Edits to a nanobody modelled against an MmcQ/YjbR family DNA-binding protein

Target, an MmcQ/YjbR family DNA-binding protein: MADWYDVARIAAALPETDEQTPRTWRVRKKRIAWERPLRKADLAALGADAPTGDILGVRVSDEGVKLALVADDPAVYFTTPHFDGYPIVLIRLAAIEPDELEELVTEAWLTQAPATLVEKFLADVQ

Starting nanobody (both chains are numbered sequentially): QVQLQESGGGLVQAGGSLRLSCAASGTEYTPFLMGWYRQAPGKERELVAGITKRGSTTYADSVKSRFTISRDNAKNTVYLQMNSLKPEDTAVYYCAARPRPSEPQLYWGQGTQVTVSS

Predicted structure:
Amino acid sequence: MADWYDVARIAAALPETDEQTPRTWRVRKKRIAWERPLRKADLAALGADAPTGDILGVRVSDEGVKLALVADDPAVYFTTPHFDGYPIVLIRLAAIEPDELEELVTEAWLTQAPATLVEKFLADVQ
Amino acid sequence: QVQLQESGGGLVQAGGSLRLSCAASGTEYTPFLMGWYRQAPGKERELVAGITKRGSTTYADSVKSRFTISRDNAKNTVYLQMNSLKPEDTAVYYCAARPRPSEPQLYWGQGTQVTVSS
């Protein structure tokens, strides 16, 4: 359902977010979302169940959020032992709906952006 | 169409506590973002705290450690626990919601008065 153009479009709408490295998005210097193909150790750990296709790594606020996403929709969200203890979830890009992708990438931005940018993003016009 | 109803405001002495609640209705989806803003007389409306449906929070520096935002997605309700209240926290507190990240503007409640006396 989603693709790399969707990720780029969503990230382009977020303040001070850029793609200086292909398929890696940062708010200022902090990475929020990136292409993360499975590595040899990941494939060994996941075995026959290893997802195929494009994989997006996304920052989340904490490991509890990661585990909740994986439990709620394992067809979309997963992790590997490499990420144990890190607030990062892996997404099967072709399986996620664009509206849900927008929420995840926007939330990643909210966790990494400076407080002044977050306040401006959350503010409404008076 | 999201409608927001605040409750829990009132008069309290400095050092006291209040708990604000805001229920969202008129939507079948859990709003992406809910939060609290406040406006004191003669000042601009400012963000107090926000929380995403997945639990990521933000706070204004002036309320950090004293206020706690939480939400119950099953009830589409957001809460603001305000402890160690100060006279400068006196304001009308507005609940706000952004149903989707791309929503061009927030939906607002009508506000609830919080008055902190010396």

None of these binders has been made or assayed; all structures and binding effects are computed.

1. The first mutant carries L33Y in CDR1, where the binder's leucine rests against target L122. The predicted verdict is a gain, and the mutant becomes the current lead. Y33 still contacts L122, and its broader ring may cover that hydrophobic side chain better. Binder R54 also reaches target L104, while binder L47 and T58 lose target E119 and V118, respectively.

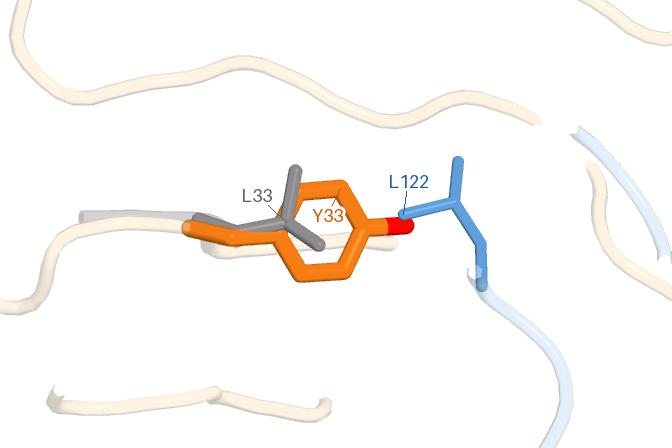
L33Y beside target L122, with the old side chain gray, the new one orange and target residues blue. The close-ups each come from a single predicted structure, whose polar contacts are dashed; the text counts only contacts that most of the models share.

2. P101F replaces a CDR3 proline that lies against target helix residues E102, E103 and T106. Where this edit is made, predicted affinity falls steeply, and the current lead stands. No reliable binding pose emerges. The ring may be too large for the site, or the loop may need proline's rigidity.

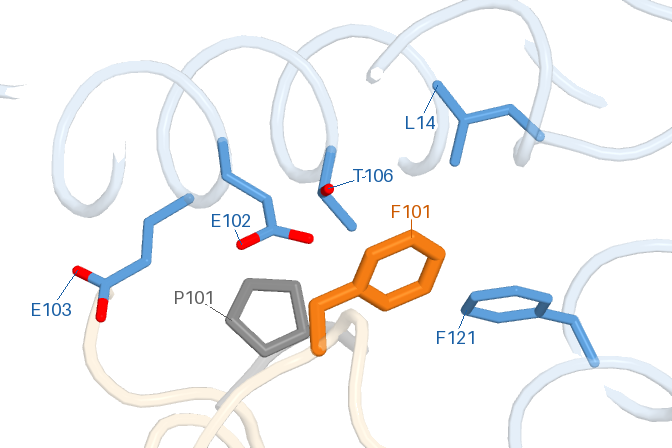
P101F with target L14, E102, E103, T106 and F121.

3. F32G removes a CDR1 ring that covers target E103, T106 and L110. In this variant, modelled recognition of the target is much poorer, so F32 stays. G32 makes no lasting contact, and binder S56 loses target E107. A new salt bridge from binder R54 to E107 apparently cannot make up for the missing packing surface.

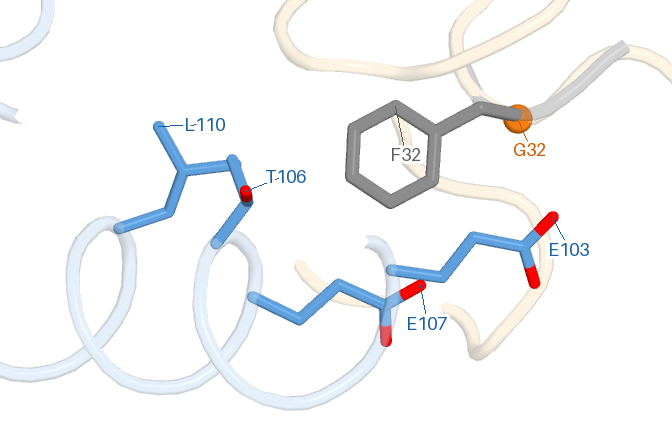
F32G with target E103, T106, E107 and L110.

4. T52K+S56T alters two CDR2 residues that hydrogen-bond to and pack against target E107; S56 also bonds to target S61. The computed verdict is a large loss, and neither edit is kept. The complex cannot be modelled with confidence. Lysine complements glutamate in charge but may be too long here, although the two effects cannot be separated.

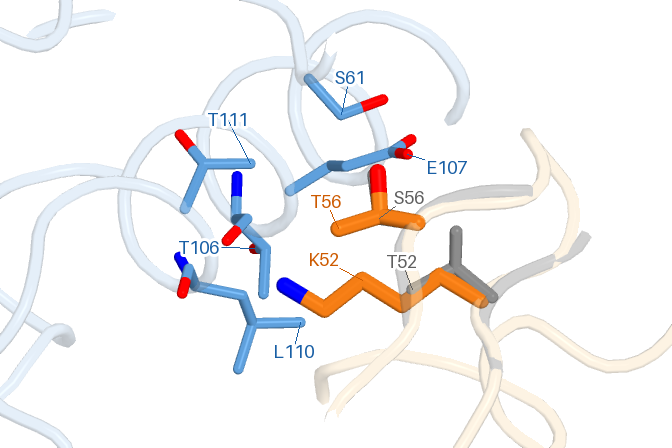
T52K+S56T laid onto the earlier design's pose, with target S61, T106, E107, L110 and T111.

5. P101Y puts tyrosine in place of the proline that touches target E102, E103 and T106. With this edit, expected affinity drops sharply, and the current lead is unchanged. Y101 retains only E102, and binder S56 loses both hydrogen bonds. The bulky ring probably cannot sit as close to the helix as proline does.

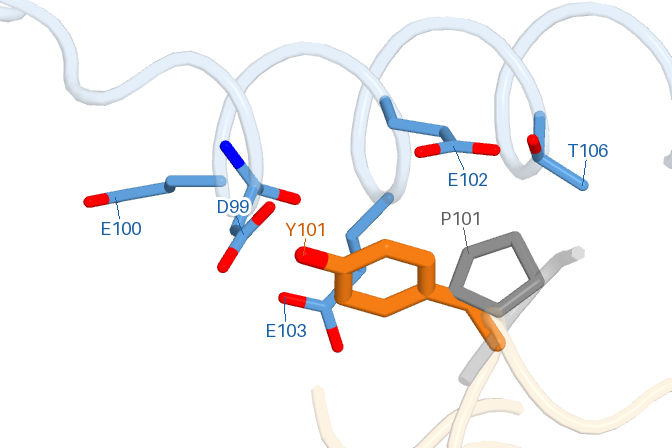
P101Y with target D99, E100, E102, E103 and T106.

6. Y33G strips away the CDR1 side chain resting on target L122. Predicted recognition is far weaker in this mutant, so Y33 is retained. Glycine has no steady contact with the target, and binder S56 loses its bond to target S61. Together with mutant 1, this suggests that L122 rewards generous side-chain cover.

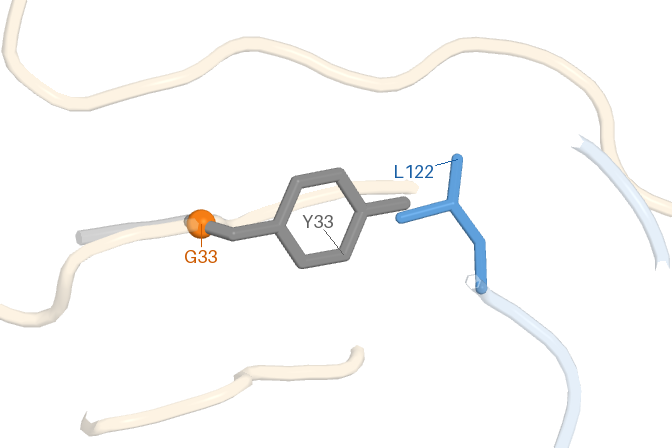
Y33G with target L122.

7. P101I places a branched aliphatic residue at the CDR3 contact with target E102, E103 and T106. The modelled verdict is a heavy loss, and the edit is dropped. I101 keeps E102 and T106 but misses E103, while binder T52 and S56 lose their hydrogen bonds to target E107. Hydrophobic character alone does not seem to replace proline's shape.

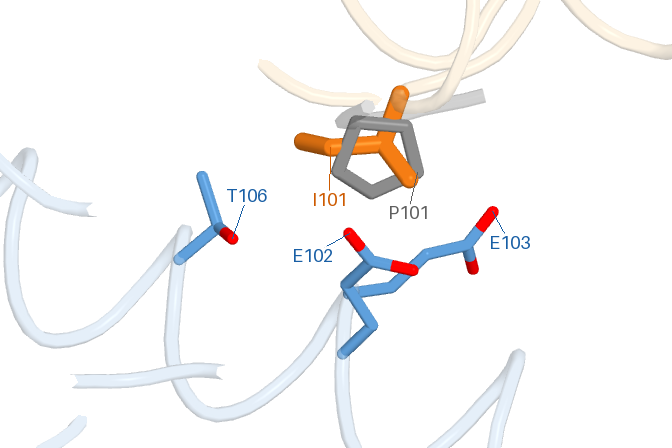
P101I with target E102, E103 and T106.

8. P101R introduces a positive charge where proline meets target T106 and the acidic E102 and E103. Computed affinity declines steeply, and P101 stays. The mutant has no dependable pose, despite the complementary charge. All four replacements are larger than proline and free the backbone, so crowding or altered loop shape could explain the series.

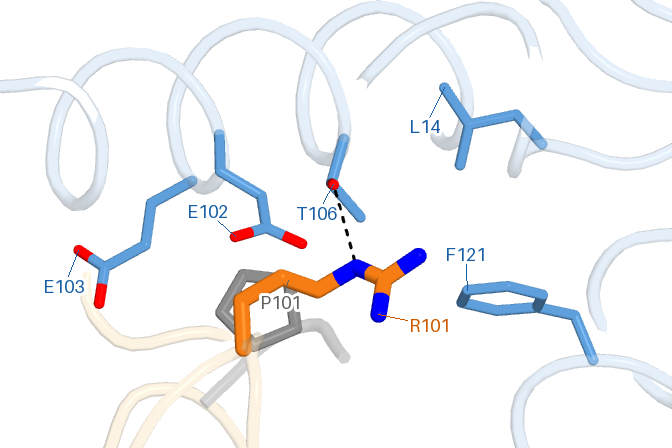
P101R with target L14, E102, E103, T106 and F121.

9. F32R exchanges the CDR1 ring on target E103, T106 and L110 for a flexible cation. In this variant, predicted recognition is much worse, and the current lead holds. The binder cannot be placed with confidence. Acidic neighbours notwithstanding, the site seems to prefer a flat, nonpolar surface.

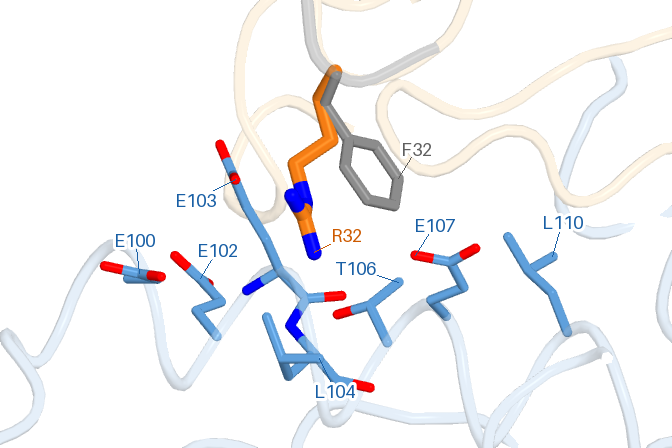
F32R laid onto the earlier design's pose, with target E100, E102, E103, L104, T106, E107 and L110.

10. F32Y+T52F adds a hydroxyl to the ring on target E103, T106 and L110, and replaces the threonine bonded to target E107. The predicted verdict is a large loss, and both edits are discarded. Y32 trades L110 for E107, while F52 leaves E107 for target L110 and L122. The lost hydrogen bond is a plausible cause, but neither edit is tested alone.

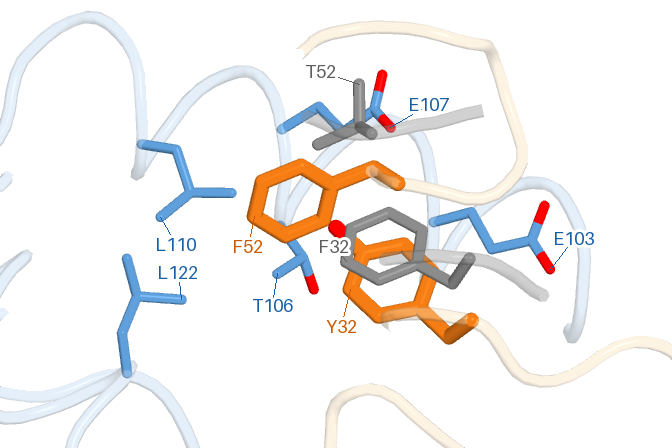
F32Y+T52F with target E103, T106, E107, L110 and L122.

11. F32H+R98Q changes the ring on target E103, T106 and L110, along with a CDR3 arginine that hydrogen-bonds to the backbone of target F121. With this pair, modelled affinity falls a long way, and the current lead stands. No trustworthy pose is found. Histidine is more polar than phenylalanine and glutamine is shorter than arginine; either change could be responsible.

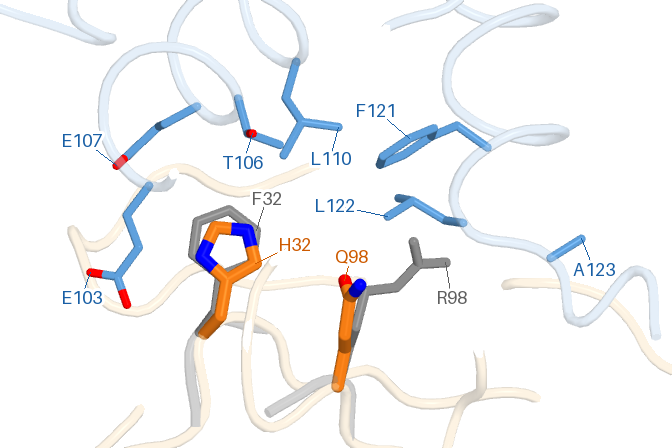
F32H+R98Q laid onto the earlier design's pose, with target E103, T106, E107, L110, F121, L122 and A123.

12. T58Y+L106Y changes a CDR2 threonine that now touches target L122 and a CDR3 leucine that touches target D124. In this variant, computed recognition is better, and it becomes the current lead. Y58 spans target L110, V118 and L122, and binder Y106 hydrogen-bonds to the L122 backbone. Framework R45 of the binder also gains a salt bridge to D124. Wider hydrophobic cover and the added polar contacts may both help, so neither edit takes sole credit.

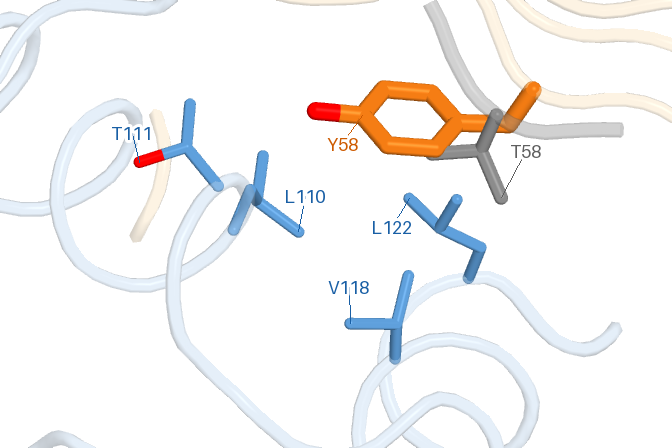
T58Y with target L110, T111, V118 and L122.

13. S56V replaces the CDR2 serine, whose remaining contact is a hydrogen bond to target E107. The predicted verdict is a large gain, making this mutant the current lead. V56 packs against target E107, L110 and T111, and binder R54 adds a backbone hydrogen bond to E107, while binder F32 and Y58 give up L110. A compact nonpolar group on this helix face appears to be worth more than serine's bond.

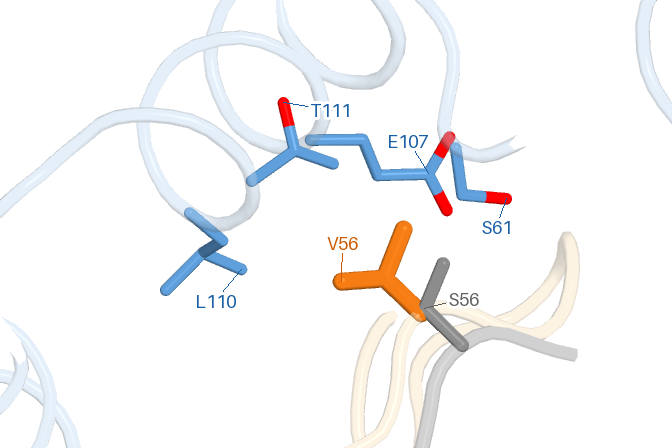
S56V with target S61, E107, L110 and T111.

14. Y58H alters the CDR2 ring now lying on target V118, E119 and L122. Here, expected affinity is roughly preserved, and the current lead keeps Y58. H58 retains all three contacts, adds target A115 and hydrogen-bonds to E119. Either ring seems adequate, and the extra contacts bring no evident benefit.

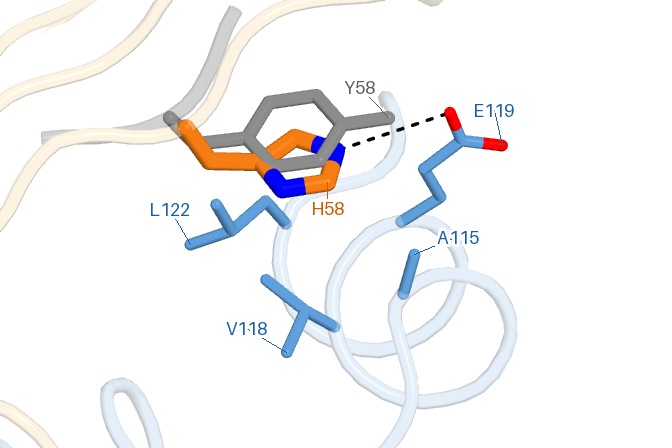
Y58H with target A115, V118, E119 and L122.

15. T52F+Y106G replaces the threonine bonded to target E107 and removes the tyrosine that packs against target L122 and bonds to its backbone. Modelled recognition is far poorer, and neither edit is carried forward. F52 again moves to target L110 and L122, G106 makes a backbone hydrogen bond with target Q126, and the salt bridge from binder R45 to target D124 disappears. Both mutants containing T52F lose that residue's E107 bond and fare badly, which implicates the edit without isolating it.

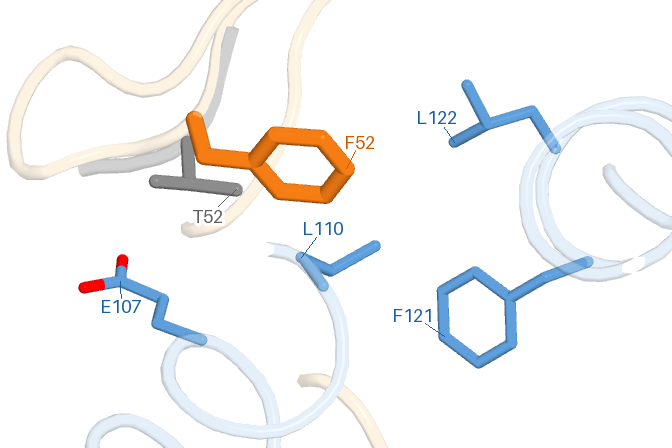
T52F with target E107, L110, F121 and L122.

The best design is mutant 13, L33Y+S56V+T58Y+L106Y relative to the start. It has a confidently modelled interface and is predicted to bind far better than the starting nanobody.

Final sequence: QVQLQESGGGLVQAGGSLRLSCAASGTEYTPFYMGWYRQAPGKERELVAGITKRGVTYYADSVKSRFTISRDNAKNTVYLQMNSLKPEDTAVYYCAARPRPSEPQYYWGQGTQVTVSS

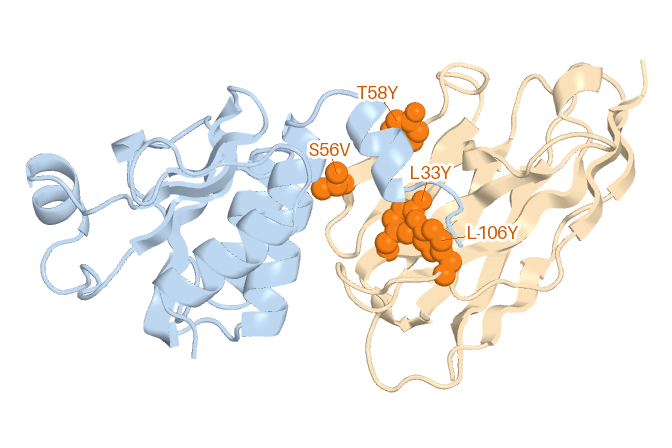
The final complex, with the target pale blue, the binder pale orange and side chains that differ from the start as orange spheres.

The predictions favor a binder that engages two neighbouring patches. Along the target helix from E100 to T111, they favor phenylalanine at binder position 32, proline at 101 and a compact nonpolar residue such as valine at 56. A small hydrogen-bonding residue at binder position 52 appears to suit target E107. Binder K53 and R54 form salt bridges with this helix's glutamates, though neither is varied.

Around target V118 and L122, the predictions favor aromatic cover: tyrosine at binder position 33 and tyrosine or histidine at 58. Binder Y37, R98 and Y106 hydrogen-bond to the backbone of target F121 or L122, and binder R45 pairs with target D124, although their separate contributions are untested.

The models argue against glycine at binder positions 32 and 33, larger residues at 101, and arginine at 32 or 101 despite the nearby acids. Bulky residues at 52 also look unfavorable, on evidence from paired edits only.